The target is a class I SAM-dependent methyltransferase from Solirubrobacter. The site addressed here spans exposed strands, an adjoining loop and neighbouring helices, and the binder is a nanobody (VHH) of 113 residues. All structures and binding effects described are predictions rather than measurements, and they may be mistaken.

Target sequence: MDDGAIAALRDLYSDLEIDGQVLDLCGGGQAHFEVPPDSLVVFDGEDKAELPYGDAEFDDVVCLLAGVKQPKETLVEVARVLKPGGHFVCSFVGGADDAGRVRKLRKYFDGSPAFAGAESDLRTSLTGSGDRLWAVWATRRP

Starting nanobody sequence: QVQLVESGGGLVQPGRSLRLSCAASGYRFRLHMMAWYRQAPGKQRELVASITSSGSTDYADSVKGRFTISRDNGKNTVYLQMNSLKPEDTAVYYCNVNENEYWGQGTQVTVSS

The two are predicted to dock like this:
């Protein structure tokens, strides 16, 4: 992921106020934060559909996707560990044809009773030669 | 409900200028890329310009140096300043957010002598 995409990801996390107690499901680490969150826990396990954390433990959850085997089950587990009002932010680096993937991810959020207000965005230039950062996020329902 | 309302189109002579506006509502405007597209009769809709939430801009080669996209997050409005207009700029201009679903009705720009 190039410097432009990293900067775009940092800006998105700032815009959404991703701070406090943060779970990183996909191993991005501190480098993706302009200002470090109060706590950053990086999940290094294999099964995102079965997280070893308590209910409502985190203020926000982030994931720079490489692939998710069980997206519906992952959403259920993320909803469990996420406090009401917190964001789940999914992002990935992709090509020009990834608008379809973004719409598919939004549909998983739209189909979940635990999330509301699903939004998506292309955070980097449409016509630039660098990495394109796509993002989809939603808010944990009360 | 997302709503996008374009305005500012009209009939102008070559070499003149127009400023298009798109008023947006029903979503968190400042968090999203905004874009202008255009569609001429018999052609596919094409990207004209885009602006990210942080203000980074891109332009189609055919409009670079002549058109400027800008945004005002306080007014939830995106603009397209179109200078040095040519007959080939004649089209219906649309603003867009969330690239797959939300389009305005468009505003007609006609450049003719």
């Amino acid at each position: 992921m190039d410097d432009g995409a990293i900067a775009a990801l940092r800006d998105l996390y700032s815009d959404l106020e991703i701070d406090g107690q943060v779970l990183d499901l996909c191993g991005g680490g501190q480098a993706h934060f302009e200002v470090p969150p109060d706590s950053l826990v990086v999940f290094d396990g294999e099964d995102k559909a079965e997280l070893p954390y308590g209910d409502a433990e985190f203020d926000d959850v982030v994931c720079l996707l490489a692939g998710v085997k069980q997206p519906k089950e992952t959403l259920v587990e993320v909803a469990r560990v996420l406090k009401p009002g917190g964001h789940f932010v999914c992002s990935f680096v992709g090509g020009a044809d990834d608008a379809g993937r973004v719409r598919k991810l939004r549909k998983y959020f739209d189909g979940s009773p635990a999330f509301a207000g699903a939004e998506s965005d292309l955070r980097t230039s449409l016509t630039g030669s660098g990495d394109r950062l796509w993002a989809v996020w939603a808010t944990r329902r009360p | 409900q997302v709503q996008l309302v374009e305005s500012g189109g009209g009939l102008v002579q070559p070499g003149r200028s127009l400023r298009l506006s798109c008023a947006a509502s029903g979503y968190r405007f400042r968090l999203h890329m905004m874009a202008w597209y255009r569609q001429a009769p018999g052609k596919q809709r094409e990207l004209v310009a885009s602006i990210t939430s942080s203000g980074s801009t891109d332009y189609a080669d055919s409009v670079k140096g002549r058109f400027t996209i800008s945004r005002d997050n306080g007014k939830n409005t995106v603009y397209l300043q179109m200078n040095s207009l040519k007959p080939e700029d004649t089209a219906v201009y649309y603003c867009n957010v969330n690239e797959n679903e939300y389009w305005g009705q468009g505003t007609q720009v006609t450049v003719s002598s």

Residues are numbered sequentially along each chain, not by an antibody scheme. In the starting model, CDR1 lies along the target's Glu119 to Arg123 and reaches Asp15 and Trp137. CDR2 meets the target loop from Arg123 to Thr127, and CDR3 touches the target's Ser120. Each step mutates the baseline, meaning the best design so far, and is compared with it.

## Step 1: position 31

The p.Leu31Tyr variant is predicted to be a much weaker binder than the baseline. Leu31 in CDR1 rests against the target's Asp15 and Trp137, while its backbone hydrogen-bonds to Arg123. With tyrosine, no reliable complex emerges, perhaps because a long, rigid ring does not fit the space leucine occupies.

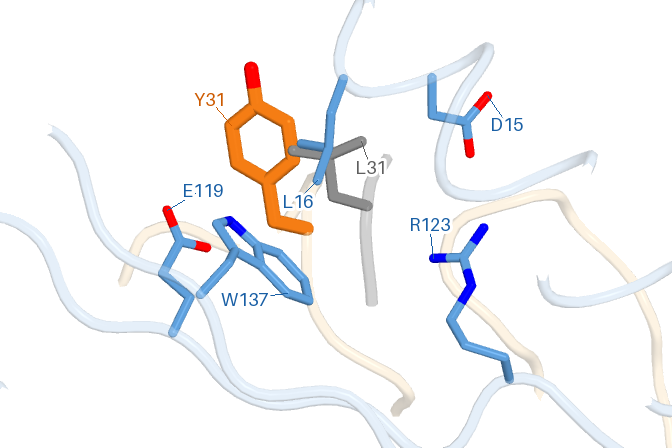
Close-up of p.Leu31Tyr near the target's Asp15, Arg123 and Trp137, with the old side chain gray, the new one orange and target residues blue. The close-ups each come from a single predicted structure, whose polar contacts are dashed; only those that persist from model to model count as bonds in the text.

## Step 2: position 54

The p.Ser54His mutation counts as a predicted gain for binding. Serine at this CDR2 position only grazes the target's Asp11, whereas histidine lies against Asp11 and Asp15 and hydrogen-bonds to the latter. Its longer reach and hydrogen-bond donor probably suit this acidic helical surface. His54 enters the baseline.

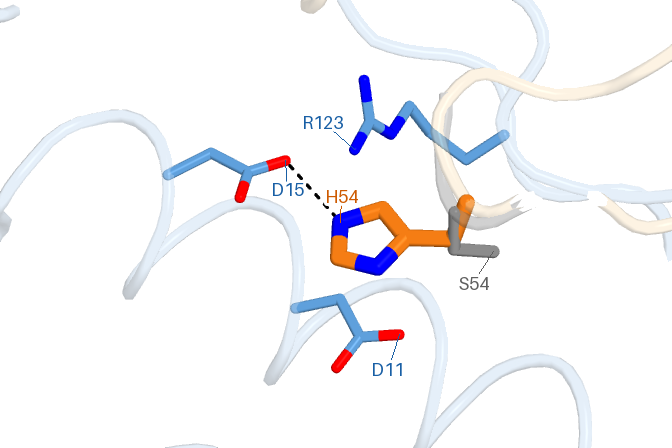
Close-up of p.Ser54His with the target's Asp11, Asp15 and Arg123.

## Step 3: position 28

For predicted binding, p.Arg28Tyr is strongly detrimental. Arg28 in CDR1 forms a salt bridge with the target's Glu119, which uncharged tyrosine cannot reproduce. The variant has no dependable placement on the target, suggesting that this charge pair helps anchor the loop.

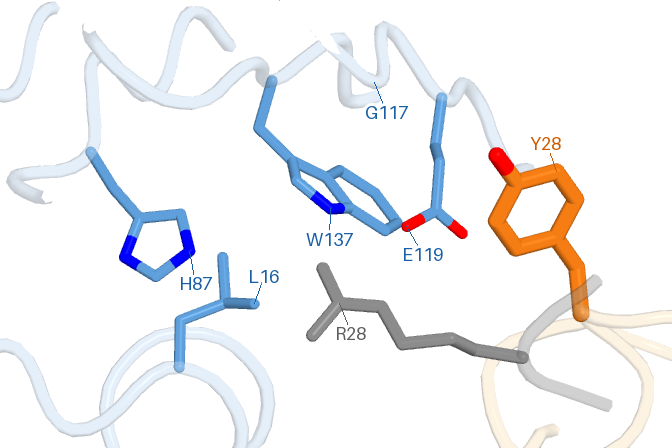
Close-up of p.Arg28Tyr with the target's His87, Glu119 and Trp137.

## Step 4: positions 32 and 33

The variant carrying p.His32Asn and p.Met33His is expected to bind far more weakly. In CDR1, His32 hydrogen-bonds to the target's Glu119 and the backbone of Ser120. Met33 bonds through its backbone to the target's Asp121 and lies against Leu122 and Leu126. The variant's position is unresolved, so a shorter donor at 32 and a stiffer side chain at 33 both remain possible causes.

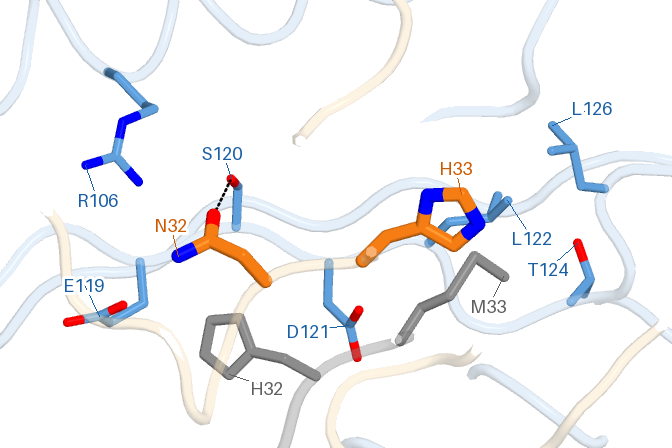
Close-up of p.His32Asn and p.Met33His with the target's Glu119, Ser120, Asp121, Leu122 and Leu126.

## Step 5: positions 33 and 54

Together, p.Met33Gln and p.His54Gly count as roughly neutral for predicted binding. Glutamine keeps the contacts with the target's Asp121 and Leu126, and its amide adds hydrogen bonds to the backbone of Leu122, Thr124 and Leu126. Glycine gives up the target's Asp11 and Asp15, while the binder's Thr52 and Ser53 lose Thr124 and Arg123, respectively. Gains and losses plausibly cancel, and the baseline stands.

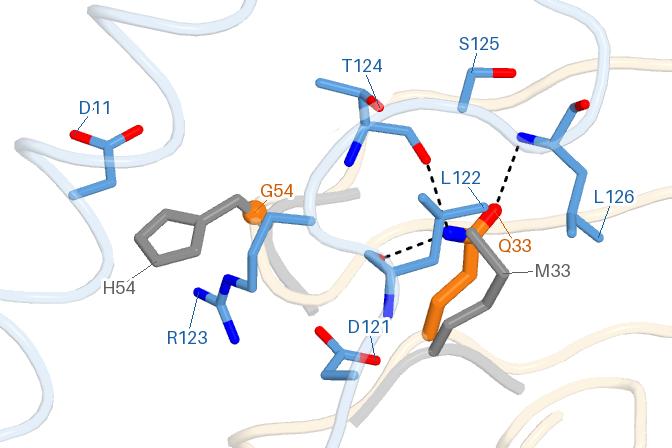
Close-up of p.Met33Gln and p.His54Gly with the target's Asp11 and residues Asp121 to Leu126.

## Step 6: positions 33 and 56

For predicted binding, p.Met33Gln with p.Ser56Thr is beneficial. Gln33 again bonds to the target backbone at Leu122, Thr124 and Leu126, this time with His54 in place. Thr56 in CDR2 merely brushes the target's Ser125, as serine does, and the binder's Asp58 loses a bond to the backbone of Thr127. The contacts point to glutamine as the likelier contributor, although neither mutation is tested alone. Both are carried forward.

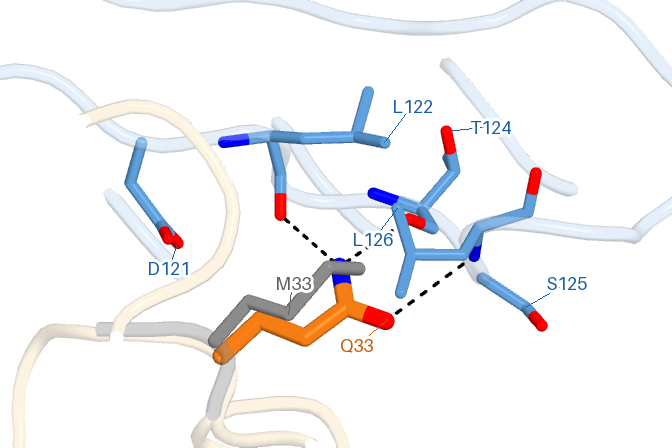
Close-up of p.Met33Gln with the target's Asp121, Leu122, Thr124 and Leu126.

## Step 7: positions 31 and 56

The variant with p.Leu31Ile and p.Thr56Pro is modelled as a much weaker binder. Isoleucine keeps the target's Asp15, Arg123 and Trp137 but misses Leu16, which leucine reaches in this baseline. Proline loses the faint contact with the target's Ser125, and the binder's Gln33 disengages from Leu126. These changes hardly explain so large a drop, though altered branching or a constrained CDR2 backbone may contribute.

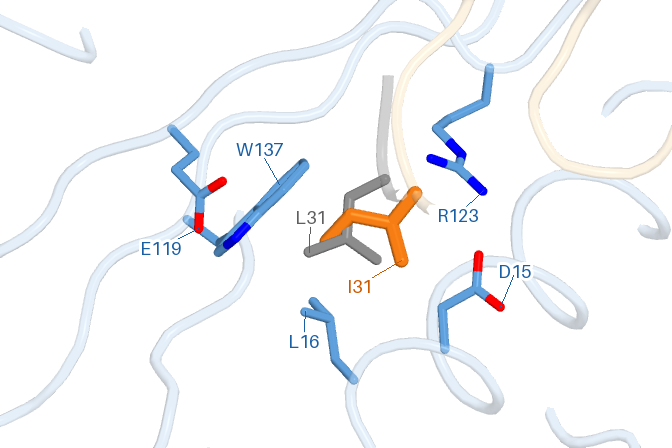
Close-up of p.Leu31Ile with the target's Asp15, Leu16, Arg123 and Trp137.

## Step 8: positions 98 and 99

The pairing of p.Asn98Leu and p.Glu99Phe counts as a predicted gain. In the baseline's CDR3, Asn98 touches the target's Leu126 and Glu99 touches its Ser120. Leucine now nestles among the target's Leu122, Leu126 and Trp134, while phenylalanine covers the target's Ala99, Val102 and Trp134. Burying this hydrophobic patch under nonpolar side chains probably explains the improvement. Both join the baseline.

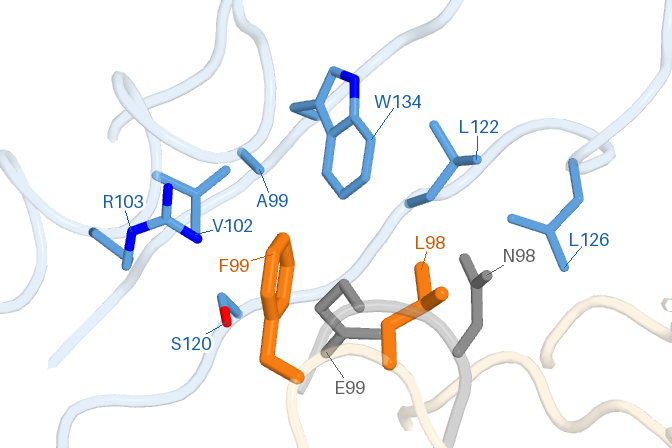
Close-up of p.Asn98Leu and p.Glu99Phe with the target's Ala99, Val102, Leu122, Leu126 and Trp134.

## Step 9: positions 53 and 58

For predicted binding, p.Ser53Lys with p.Asp58Phe is severely detrimental. In CDR2, Ser53 hydrogen-bonds to the target's Arg123, and Asp58 to Ser125, Thr127 and the backbone of Gly128. The variant cannot be placed with confidence. Lysine would bring a positive charge near the arginine, and phenylalanine cannot replace aspartate's hydrogen bonds, so either could be responsible.

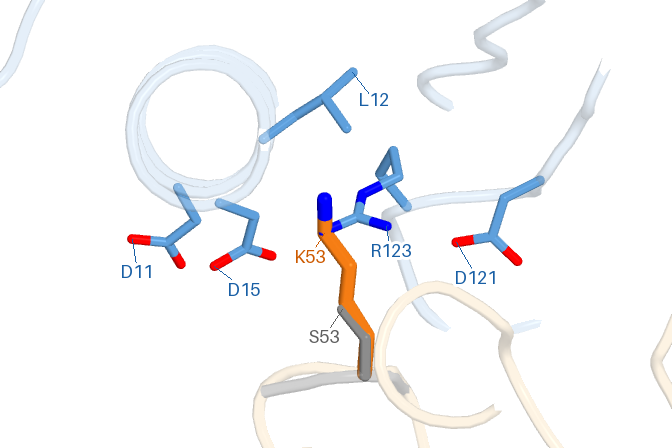
Close-up of p.Ser53Lys, with the variant laid onto the earlier design's pose, near the target's Asp15, Asp121 and Arg123.

## Step 10: positions 50 and 99

The variant bearing p.Ser50Trp and p.Phe99Ser is predicted to bind much more weakly. Ser50 in CDR2 sits against the target's Leu126, and Phe99 covers the patch around Trp134. No trustworthy arrangement is found for the variant. Tryptophan may crowd the target loop, while serine would leave the hydrophobic patch largely bare.

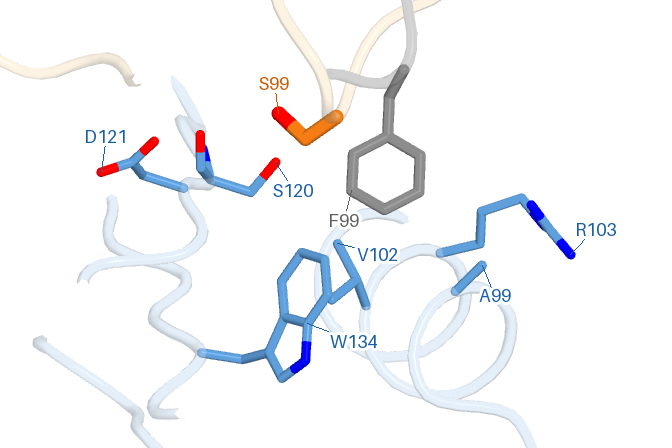
Close-up of p.Phe99Ser, with the variant laid onto the earlier design's pose, near the target's Ala99, Val102 and Trp134.

## Step 11: positions 33 and 54

Combined, p.Gln33Arg and p.His54Tyr amount to a large predicted loss. Arginine still bonds to the target backbone at Leu122 and Thr124 but loses Leu126, and tyrosine touches the target's Asp11 without engaging Asp15. The binder's Ser50 and Thr52 also leave the target loop, while Asp58 shifts along it. Both replacements may be too long to reproduce the earlier geometry.

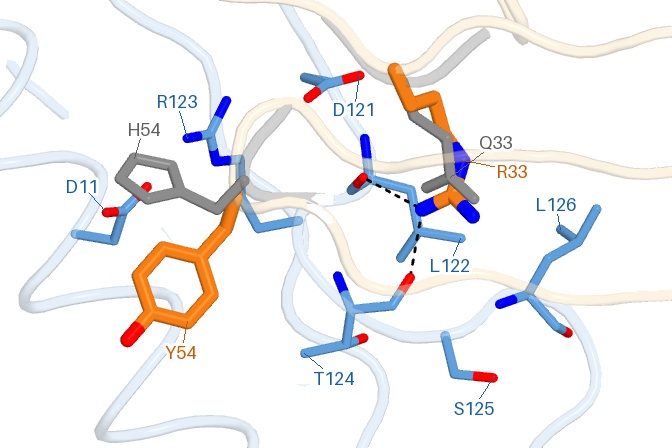
Close-up of p.Gln33Arg and p.His54Tyr with the target's Asp11 and residues Asp121 to Leu126.

## Step 12: positions 30 and 53

For predicted binding, p.Arg30Lys with p.Ser53Glu is strongly detrimental. Arg30 in CDR1 by now only skims the target's Asp15, and lysine makes no lasting contact. Glu53 forms a salt bridge with the target's Arg123 but also approaches the negatively charged Asp121. Repulsion may outweigh the new bridge, although the lysine's share cannot be separated.

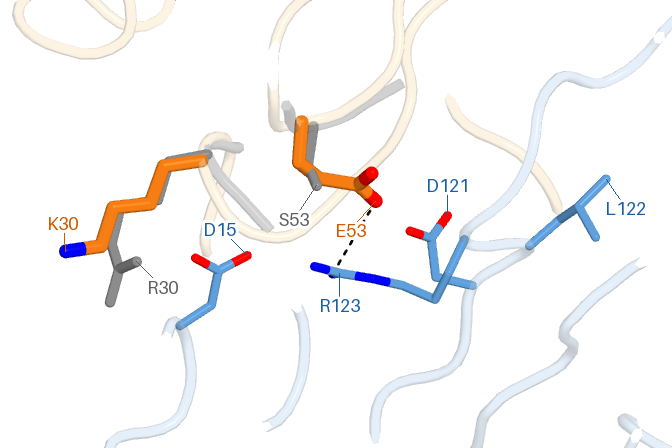
Close-up of p.Arg30Lys and p.Ser53Glu with the target's Asp15, Asp121 and Arg123.

## Step 13: positions 30 and 53

The variant with p.Arg30Leu and p.Ser53Arg is expected to be a far weaker binder, and its placement is uncertain. Leucine removes a positive charge near the target's Asp15, while arginine replaces serine's hydrogen bond to Arg123 with a bulky group of like charge. Long residues of either charge at 53 thus accompany large losses, suggesting that size matters, though each comes with a second mutation.

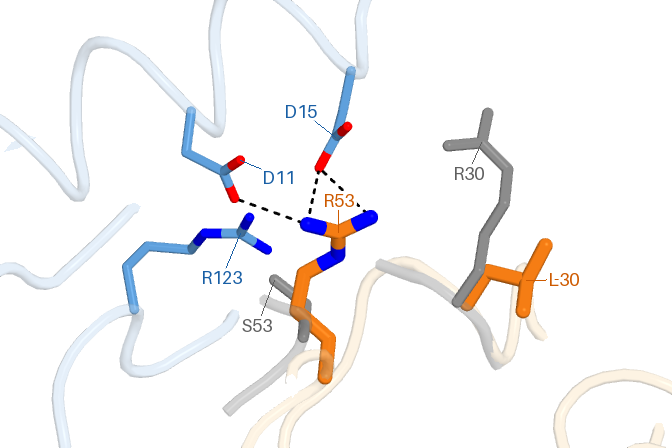
Close-up of p.Arg30Leu and p.Ser53Arg with the target's Asp11, Asp15 and Arg123.

## Step 14: positions 58 and 98

The pair p.Asp58Asn and p.Leu98Tyr counts as a large predicted loss. Asparagine keeps a hydrogen bond to the target's Thr127 but loses Ser125 and Gly128. Tyrosine retains the target's Leu126 and Trp134 but not Leu122. The loop's donors may prefer a carboxylate and the hydrophobic patch a compact leucine, but the two effects are confounded.

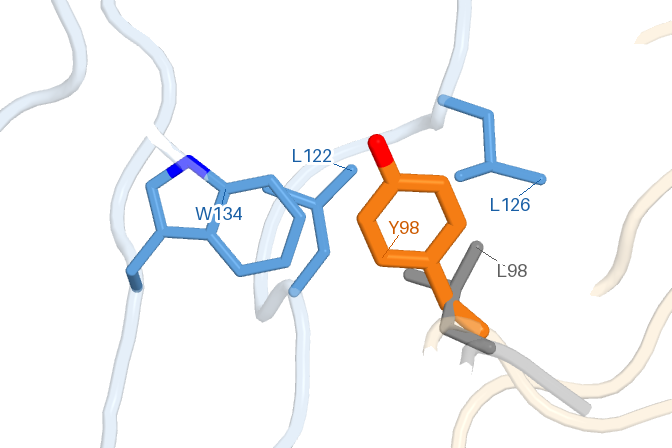
Close-up of p.Leu98Tyr with the target's Leu122, Leu126 and Trp134.

## Step 15: position 50

For predicted binding, p.Ser50Trp alone is detrimental. Tryptophan extends serine's contact with the target's Leu126 to Thr127, but the binder's Gln33 and framework Leu47 both lose Leu126. The large ring appears to gain its contact at its neighbours' expense. The loss is smaller than in step 10, implying that p.Phe99Ser adds a cost of its own there.

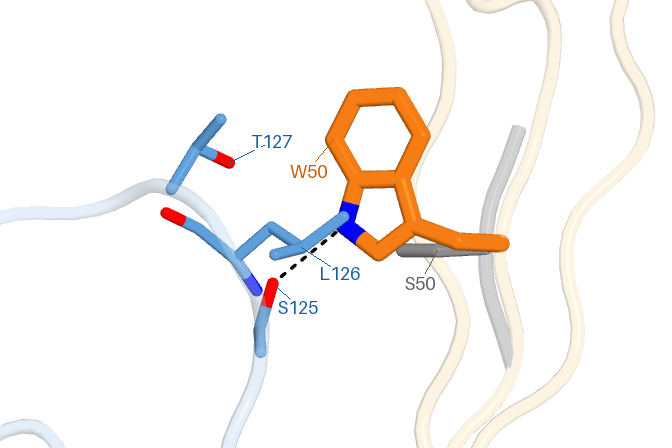
Close-up of p.Ser50Trp with the target's Ser125, Leu126 and Thr127.

## Step 16: position 28

The p.Arg28Ile variant is computed to be a much weaker binder. The salt bridge with the target's Glu119 disappears, and isoleucine finds no stable contact in its place. With aromatic and aliphatic replacements both costly, arginine's charge and reach are the likely requirement.

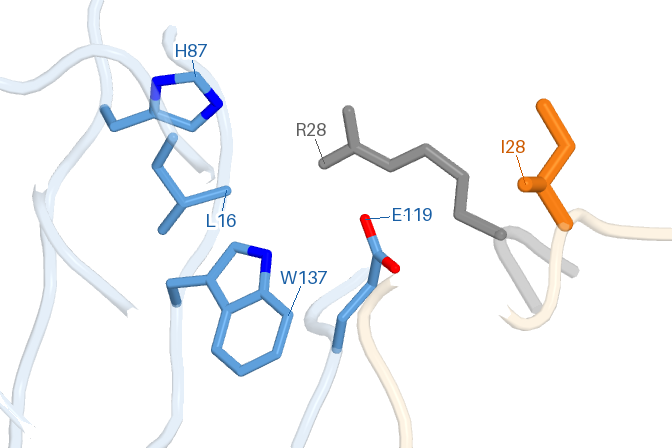
Close-up of p.Arg28Ile with the target's Leu16, His87, Glu119 and Trp137.

## Step 17: positions 98 and 99

Together, p.Leu98Ala and p.Phe99Leu count as a predicted loss. Alanine no longer reaches the target's Leu122, Leu126 or Trp134. Leu99 meets the target's Leu126 and Trp134 but gives up its Ala99 and Val102. Both side chains remain nonpolar, so the cost probably reflects incomplete coverage of the patch.

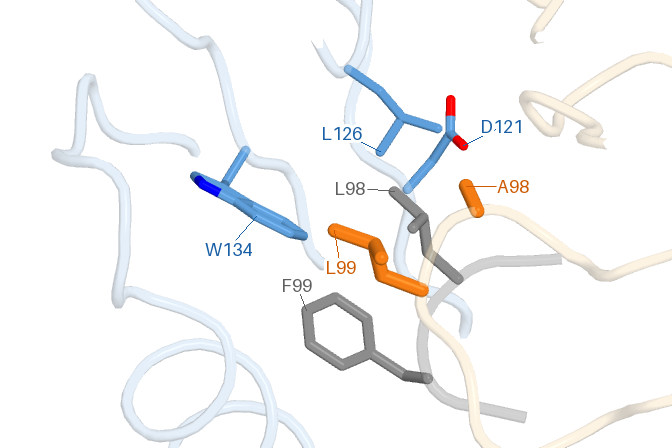
Close-up of p.Leu98Ala and p.Phe99Leu, with the old binder laid onto the new pose, near the target's Asp121, Leu126 and Trp134.

## Step 18: positions 54 and 99

For predicted binding, p.His54Tyr with p.Phe99Ile is detrimental. Tyrosine contacts the target's Ala8, Asp11 and Arg123, bonding to the arginine's backbone, but again misses Asp15. Isoleucine keeps the target's Trp134 yet trades its Ala99 and Val102 for Ser120 to Leu122. The binder's Gln33 and Leu47 also lose the target's Leu126. The new contacts apparently fail to compensate, and the baseline is unchanged.

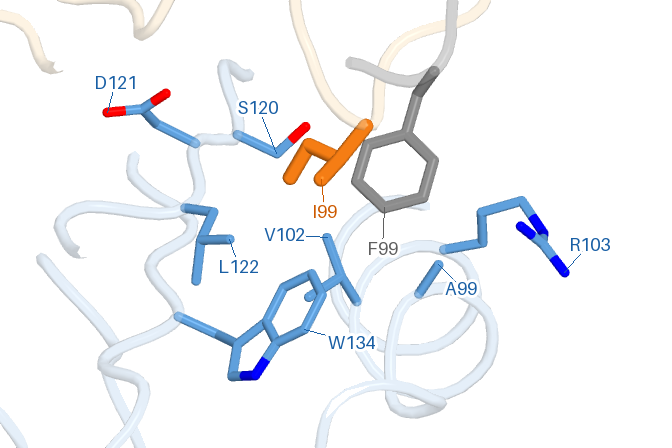
Close-up of p.Phe99Ile with the target's Ala99, Val102, Ser120, Leu122 and Trp134.

## The final design

The best design is that of step 8, carrying p.Met33Gln, p.Ser54His, p.Ser56Thr, p.Asn98Leu and p.Glu99Phe. It is predicted to bind far better than the starting nanobody, and its interface is modelled with confidence.

Final sequence: QVQLVESGGGLVQPGRSLRLSCAASGYRFRLHQMAWYRQAPGKQRELVASITSHGTTDYADSVKGRFTISRDNGKNTVYLQMNSLKPEDTAVYYCNVLFNEYWGQGTQVTVSS

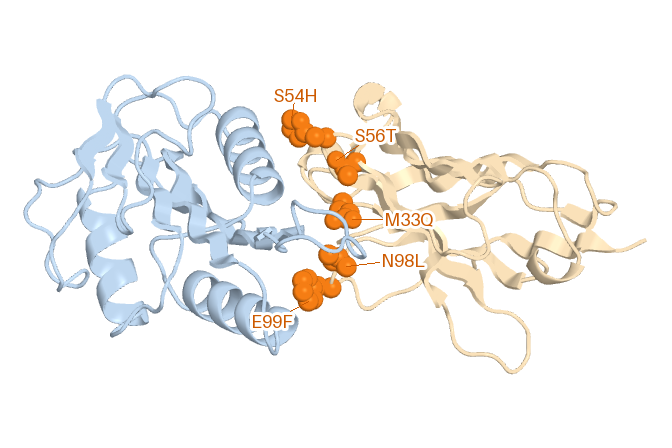
The whole final complex, with the target pale blue, the binder pale orange and side chains that differ from the start as orange spheres.

In CDR1, the predictions favor arginine at 28 to pair with the target's Glu119, leucine at 31 against Trp137, and histidine at 32 bonding to Glu119 and Ser120. At 33 they favor glutamine, whose amide engages the target backbone around Leu126. In CDR2 they favor small residues at 50 and 53, histidine at 54 facing the target's Asp11 and Asp15, and aspartate at 58 for the polar loop from Ser125 to Gly128. In CDR3 they favor leucine at 98 and phenylalanine at 99, which together cover the hydrophobic patch around the target's Trp134.

The clearest changes to avoid, each predicted to be costly alone, are uncharged replacements for Arg28, tyrosine at 31 and tryptophan at 50. Paired mutations argue more tentatively against long charged residues at 53, loss of the carboxylate at 58 and smaller side chains in CDR3. Overall, the predictions favor a binder that matches the target's polar strand and loop with hydrogen bonds and covers the adjacent hydrophobic patch without crowding Leu126.